Scientist: What surface does this nanobody cover? Its target is a winged helix-turn-helix domain-containing protein from Coriobacteriales.

Target sequence: MRAHLARSERSSERAVVGFSCGTSIDFGAREARVNGRPVELARKDFDIVALLAKRPGQVFDRAMVHDLAWDEPGDPSVVTEHIRRIRRAFAQAGCETDPIATQWGVGYSWRA

Starting nanobody: EVQLVESGGGLVQAGGSLRLSCVASGITFGLYPLAWYRQPPGNERDWVATIYRDRTLYADSVKGRFTVSRDNAKNTLYLQMNSLEPEDTATYYCWDHREGIWGQGTLVTVSS

A model of the two together, with the target as the first chain:
């Protein structure tokens, strides 16, 4: 091929993406599982999971999480409680590791 | 067609500087988080920096040495890399979180 046109690559759009702890996320069905066991997530909690897990390791501060997961202005401090609920839901489903890394003073990222 | 094209990579000696650019077409920057990642030879892509609105976030390994910025009029994302070290050797990619796409990357080689 003589022409070297740069083409952007779309990241994987698989319906189900696997992570540590036997975690799988089905973005299309809006479901998370730990070793096949459903993780009980409220709608907003799944929205946050989907935001973070789309690109593991990318750090989002509370304001970014709120701006991207909510349709209206609000107090980003509510994000902290949602993160706590997500962590609890994954632990209750049997994930012994925290799926979300907190970088002190910076924000949150998804552990691959 | 949506494209991200990175440029500005090259060979540089330790202690040197480079400025990377990522030009977008088919999408408009400014509404969603934009990020730089890097993939060292034989390794996975690691998060480097994010810019969203007026906020910038950096991986600990580059904080204080790298600066992410953007020019919305040119639809371009930048990464200014100073005080480069051999460990910064990698292919650098820009990432648009909304579209879930990468550019083809630009290689940075830092010699000792």
């Amino acid at each position: 091929m003589r022409a070297h046109l740069a083409r952007s690559e779309r990241s994987s759009e698989r319906a189900v993406v696997g992570f540590s702890c036997g975690t799988s996320i089905d973005f299309g069905a809006r479901e998370a599982r730990v070793n096949g066991r459903p993780v009980e997530l409220a709608r907003k909690d799944f929205d946050i999971v989907a935001l973070l897990a789309k690109r593991p390791g990318q750090v989002f501060d509370r304001a970014m999480v709120h701006d991207l997961a909510w349709d209206e202005p609000g107090d980003p401090s509510v994000v902290t409680e949602h993160i706590r609920r997500i962590r609890r839901a994954f632990a209750q489903a049997g994930c012994e590791t925290d799926p979300i890394a907190t970088q002190w003073g910076v924000g949150y990222s998804w552990r691959a | 067609e949506v494209q991200l094209v990175e440029s500005g990579g090259g060979l540089v000696q330790a202690g040197g500087s480079l400025r990377l650019s990522c030009v977008a077409s088919g999408i408009t920057f400014g509404l969603y988080p934009l990020a730089w990642y890097r993939q060292p030879p034989g390794n996975e892509r690691d998060w480097v920096a994010t810019i969203y609105r007026d906020r910038t976030l950096y991986a600990d390994s580059v904080k204080g040495r790298f600066t992410v910025s953007r020019d919305n009029a040119k639809n371009t994302l930048y990464l200014q890399m100073n005080s480069l070290e051999p460990e910064d050797t990698a292919t650098y990619y820009c990432w648009d979180h909304r579209e879930g796409i990468w550019g083809q990357g630009t290689l940075v080689t830092v010699s000792s």

Colleague: It covers a hydrophobic helical patch at the target's Met64 and Leu68, the acidic Asp61 and Asp67, the stretch from Arg55 to Val59, and a loop near the N-terminus. Numbering is sequential along each chain, rather than by an antibody scheme. All structures and outcomes here are computed, with none confirmed by experiment.

Scientist: The first step combines A35G, T50D, L57P and H97G in the nanobody. What's the effect on binding?

Colleague: Negative, as predicted, so the starting design remains the current lead. Binder Leu57 originally rests on target Val59, and binder His97 hydrogen-bonds to target Leu51, Lys54 and Gln58. The variant has no reliable pose, and no single mutation can be blamed.

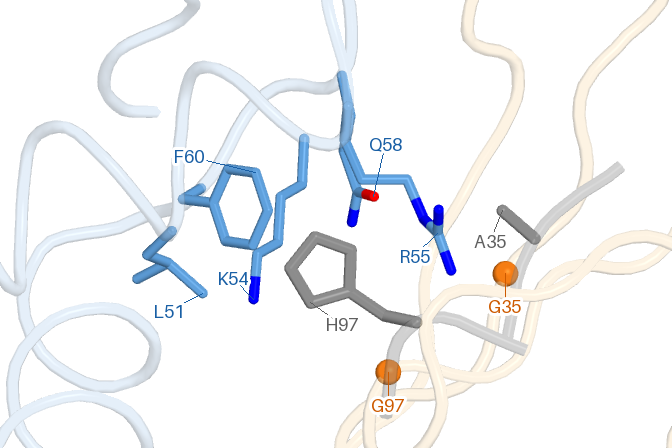
H97G and A35G near target Leu51, Lys54, Arg55, Gln58 and Phe60, with old side chains gray, new ones orange and target residues blue. Throughout, dashed lines are the polar contacts of just the one model drawn; the text counts only contacts that most of the models share.

Scientist: Does G100D weaken binding?

Colleague: No, it's predicted to strengthen it greatly, and becomes the current lead. In CDR3, Gly100 offers only a backbone hydrogen bond to target Ser11. Aspartate hydrogen-bonds to target Ser11 and Ser12 and forms a salt bridge with target Arg55. That charge pairing probably drives the gain.

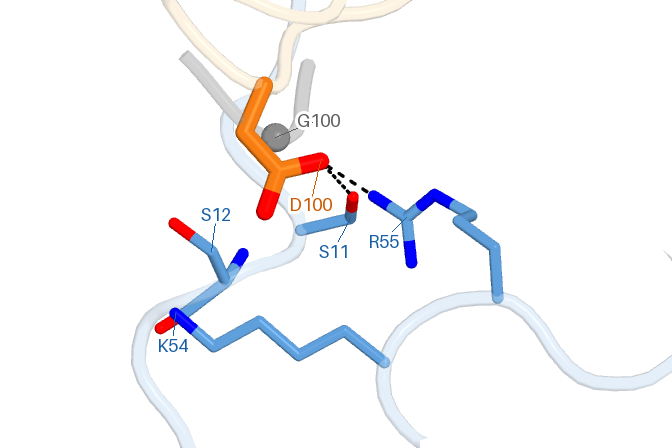
G100D with target Ser11, Ser12, Lys54 and Arg55.

Scientist: Should L57I count as a gain-of-binding mutation?

Colleague: Yes, it gains predicted binding and is carried forward. Leucine at this CDR2 position lies against target Val59, while isoleucine also reaches target Asp61 and Val106. Branching closer to the backbone seems to suit this surface.

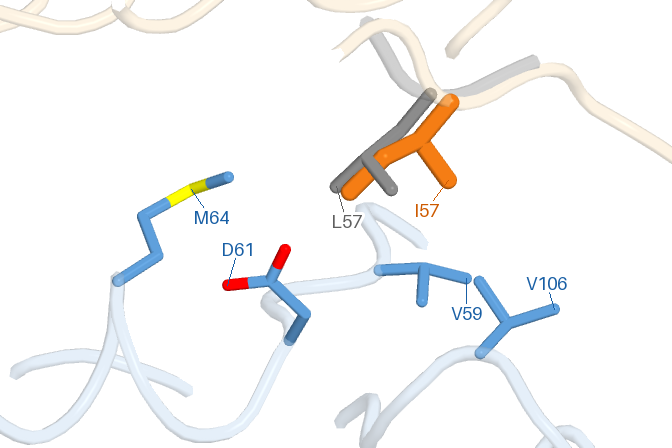
L57I with target Val59, Asp61, Met64 and Val106.

Scientist: Is P33L with I57G, D100E and I101K better, worse or a tie?

Colleague: Much worse, by prediction. The nanobody docks differently. Binder position 33 leaves target Met64 and Leu68, 57 leaves Val59, and 101 leaves Arg10, while the new Glu100 pairs with target Arg62. The mutations' separate effects can't be untangled.

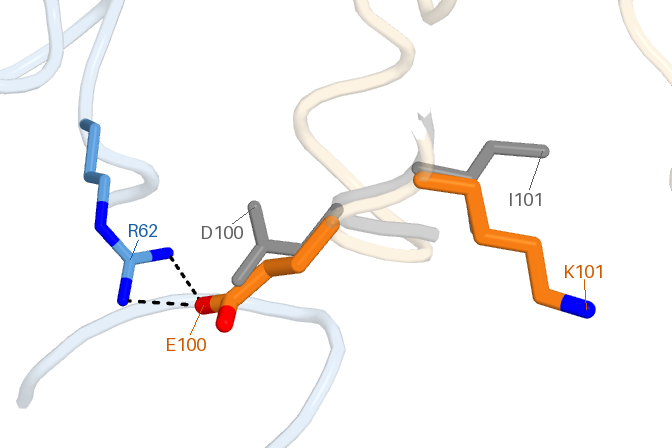
D100E and I101K near target Arg62, with the old binder laid onto the new pose.

Scientist: What happens with R53K, D54G, H97F and E99P together?

Colleague: Predicted binding increases, and all four enter the current lead. Binder Lys53 keeps the salt bridge to target Asp67, and position 54 still makes no lasting contact. Binder Phe97 packs against target Leu51 as well as the Leu68 that histidine touches, while Pro99 gives up a salt bridge to target Arg10. A hydrophobic ring against two leucines plausibly helps, but its contribution isn't isolated.

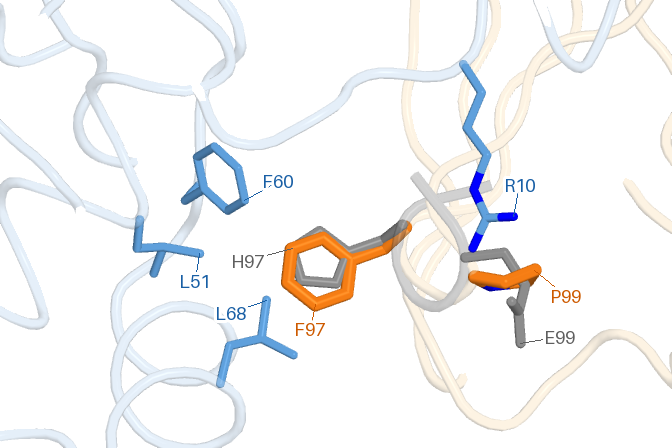
H97F and E99P with target Arg10, Leu51, Phe60 and Leu68.

Scientist: What's the effect of F29L, T56L and I57L?

Colleague: Negative, in the prediction. Binder positions 29 and 56 have no regular contact before or after. Leucine at 57 only grazes target Val59, Asp61 and Val106, where isoleucine packs. That agrees with the earlier preference for isoleucine, though the other mutations may contribute.

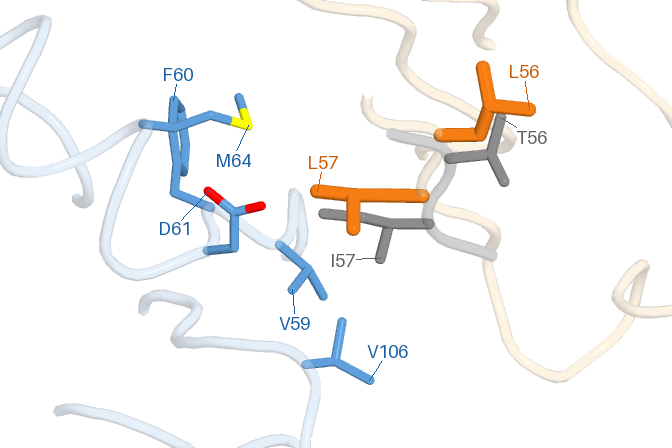
I57L and T56L with target Val59, Phe60, Asp61, Met64 and Val106.

Scientist: Does P33F weaken binding?

Colleague: Yes, sharply, according to the prediction. Pro33 in CDR1 sits against target Met64 and Leu68. Phenylalanine adds target Gln58 and Phe60, but the pose moves and binder Ile57 loses target Asp61. The ring is probably too bulky here, so touching more residues needn't mean fitting better.

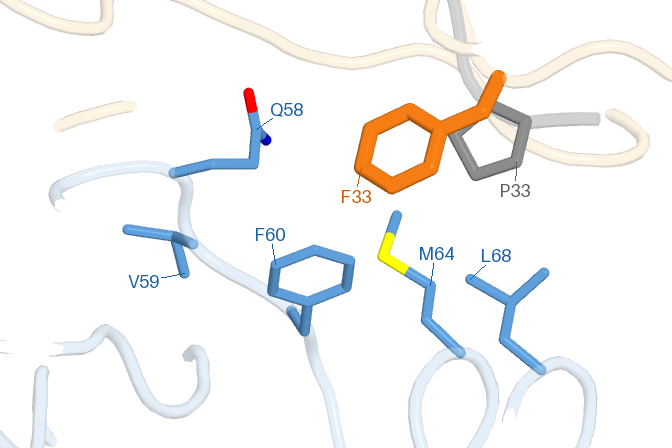
P33F with target Gln58, Val59, Phe60, Met64 and Leu68.

Scientist: Would you call D100R a gain-of-binding mutation?

Colleague: No, it loses a great deal of predicted binding. The salt bridge to target Arg55 disappears, the new arginine merely brushes that area, and the pose shifts. Two positive charges facing each other are a likely reason.

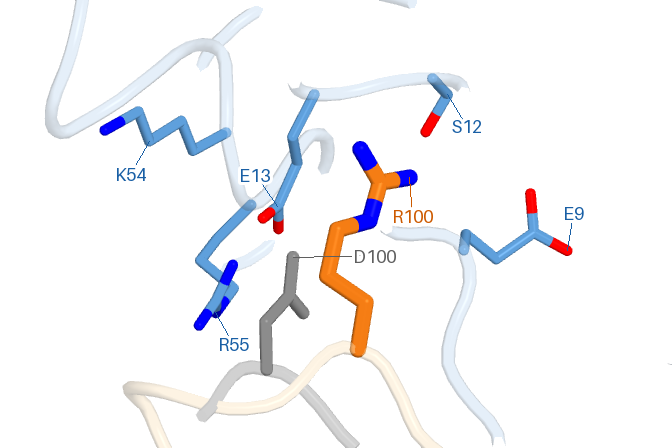
D100R near target Glu9, Ser12, Glu13, Lys54 and Arg55, with the old binder laid onto the new pose.

Scientist: Better, worse or a tie for Y52K, R55T and W95H?

Colleague: Predicted to be far worse, with no dependable pose. In the current lead, binder Tyr52 contacts target Met64 and Asp67, the binder's own Arg55 pairs with target Asp61, and binder Trp95 lies against target Arg55 and Gln58. Three contacting side chains change at once, so the cause is unresolved.

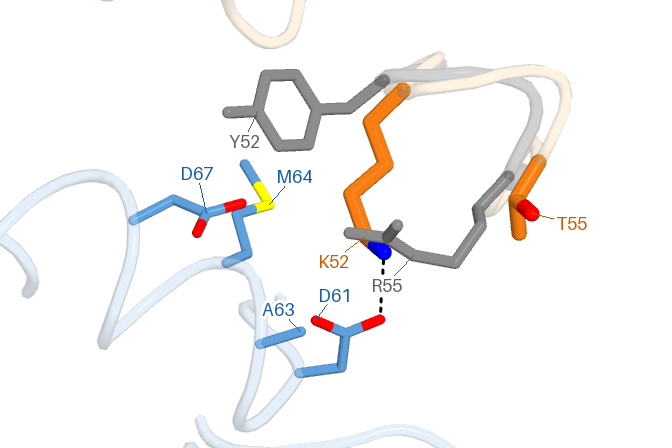
Y52K and R55T with target Asp61, Ala63, Met64 and Asp67.

Scientist: If T50R is introduced, what happens to binding?

Colleague: It's predicted to fall steeply. The small Thr50 in CDR2 tucks against target Met64, and with arginine no convincing pose emerges. There may be no room for a long, charged side chain.

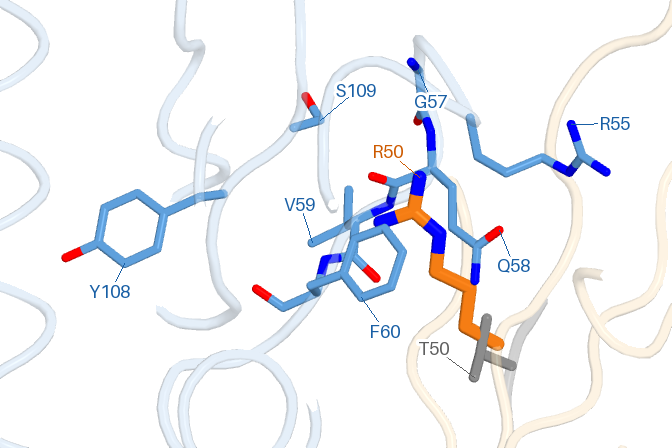
T50R laid onto the earlier design's pose, near target Arg55, Gly57, Gln58, Val59, Phe60, Tyr108 and Ser109.

Scientist: What's the effect of R55K, A59H and D100V, briefly?

Colleague: Strongly negative, as modelled. Binder Lys55 preserves the salt bridge to target Asp61, and binder position 59 stays without a consistent contact. Val100 touches target Arg55 but can't pair with its charge, making it the likeliest culprit among the three.

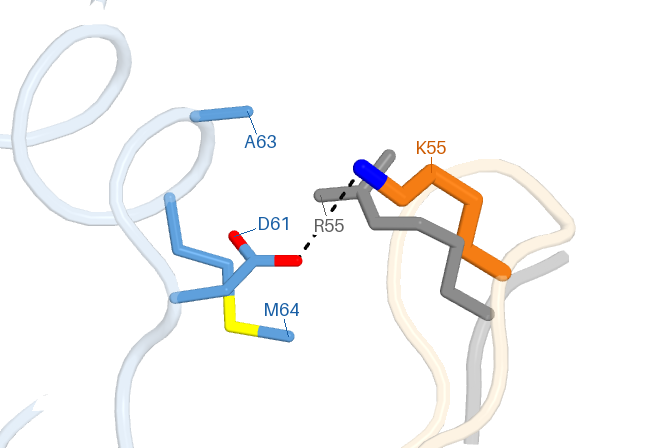
R55K with target Asp61, Ala63 and Met64.

Scientist: Does Y52N weaken binding?

Colleague: Yes, the predicted loss is large, and the pose becomes uncertain. Tyr52 in CDR2 both packs against target Met64 and Asp67 and hydrogen-bonds to the latter. Asparagine can hydrogen-bond too, but presumably lacks the reach and the broad ring.

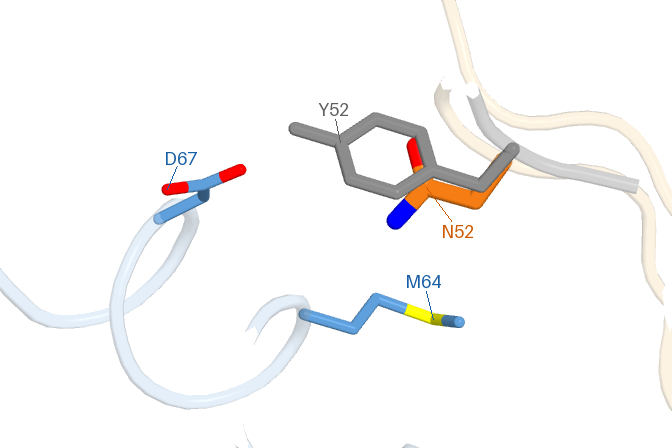
Y52N laid onto the earlier design's pose, near target Met64 and Asp67.

Scientist: Should P99R be considered a gain-of-binding mutation?

Colleague: No, it loses predicted binding. Both residues only skim target Arg10. The pose shifts, with binder Asp100 gaining contact with target Ser11 and binder Ile57 losing target Asp61. The contacts give no clear explanation, though proline may help hold CDR3 in shape.

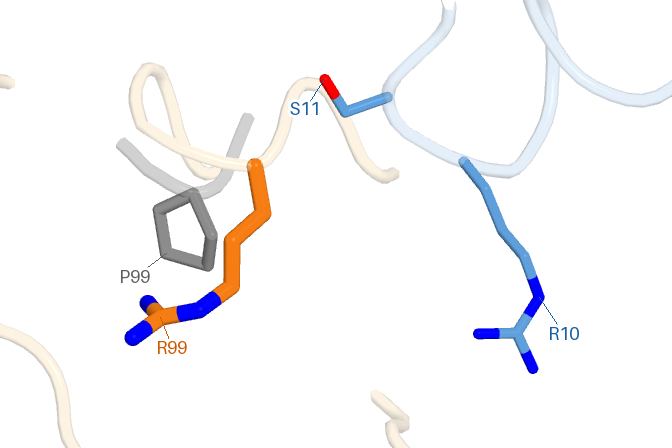
P99R with target Arg10 and Ser11.

Scientist: How would you tag D100T: better, worse or a tie?

Colleague: Worse, by a wide predicted margin. Threonine hardly reaches target Arg55, so the salt bridge goes. The pose shifts, and binder Trp102 loses that arginine too. Polarity alone apparently can't replace the negative charge.

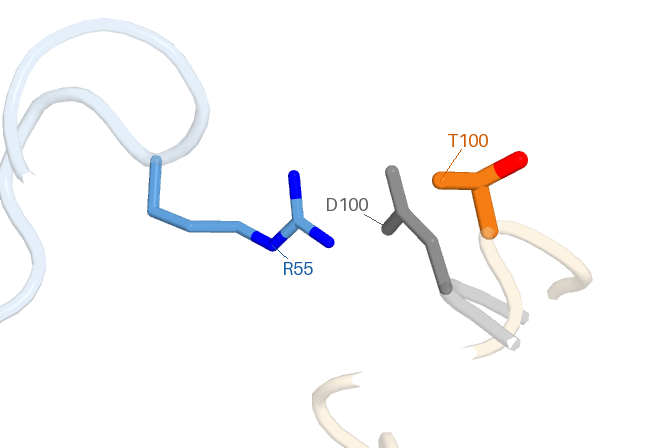
D100T near target Arg55, with the old binder laid onto the new pose.

Scientist: What happens to binding with L31G, L34N and R98K?

Colleague: It's predicted to increase, and all three join the current lead. None of these CDR1 and CDR3 positions touches the target steadily, before or after. The pose shifts and binder Ile57 loses target Val106. These contacts don't explain the gain, which may come from loop shape.

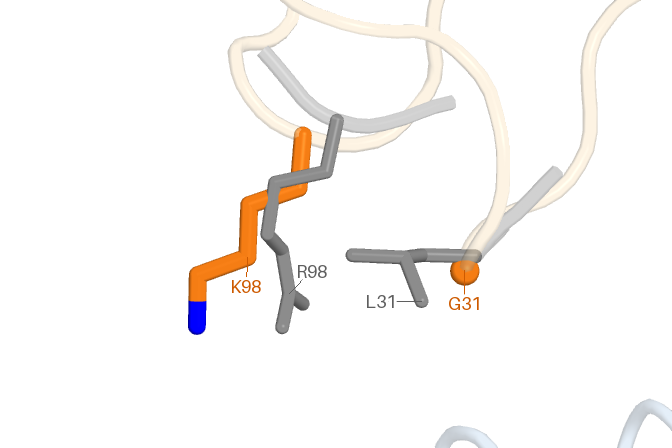
L31G and R98K, with no target residue close enough to be drawn.

Scientist: And the effect of T50L, I57K and D100V?

Colleague: Negative, and heavily so in the prediction, with no trustworthy pose. The mutations remove binder Thr50's hydrogen-bond partner for target Gln58, its hydroxyl, along with the isoleucine against target Val59 and the aspartate paired with target Arg55. Any of these could matter.

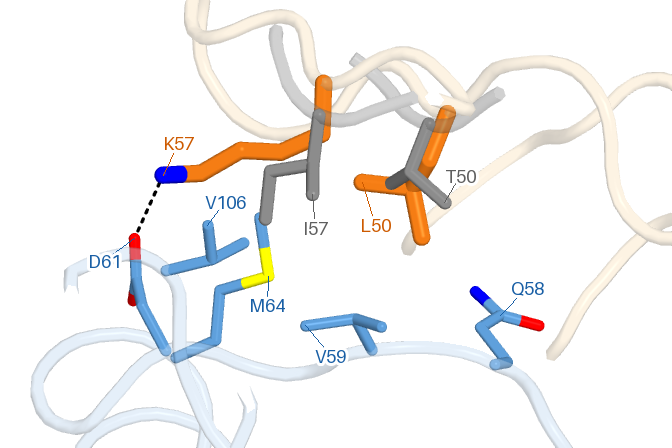
I57K and T50L with target Gln58, Val59, Asp61, Met64 and Val106.

Scientist: Which design comes out best overall?

Colleague: The current lead, carrying L31G, L34N, R53K, D54G, L57I, H97F, R98K, E99P and G100D. It's predicted to bind far better than the start, with a confidently modelled interface.

Final nanobody: EVQLVESGGGLVQAGGSLRLSCVASGITFGGYPNAWYRQPPGNERDWVATIYKGRTIYADSVKGRFTVSRDNAKNTLYLQMNSLEPEDTATYYCWDFKPDIWGQGTLVTVSS

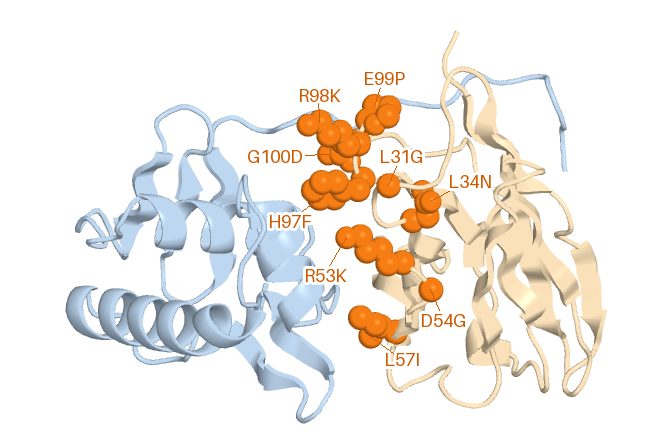
The final complex, with the target pale blue, the binder pale orange and side chains that differ from the start as orange spheres.

Scientist: So what does this target want from a binder?

Colleague: The predictions favor aspartate at binder position 100, facing target Arg55 and Ser11, tyrosine at 52 against target Met64 and Asp67, and isoleucine at 57 on target Val59. They also favor compact residues at 33 and 50, proline and threonine, beside target Met64.

With less direct evidence, the best design keeps positive charges at binder 53 and 55 for target Asp67 and Asp61, and phenylalanine at 97 for target Leu51 and Leu68. Its framework Trp47 covers target Gly57 to Val59, and its Trp102 lies against target Arg55 and the N-terminal loop.

The predictions argue against bulky side chains at binder 33 or 50, losing the ring at 52, arginine at 99, and a neutral or positive residue at 100.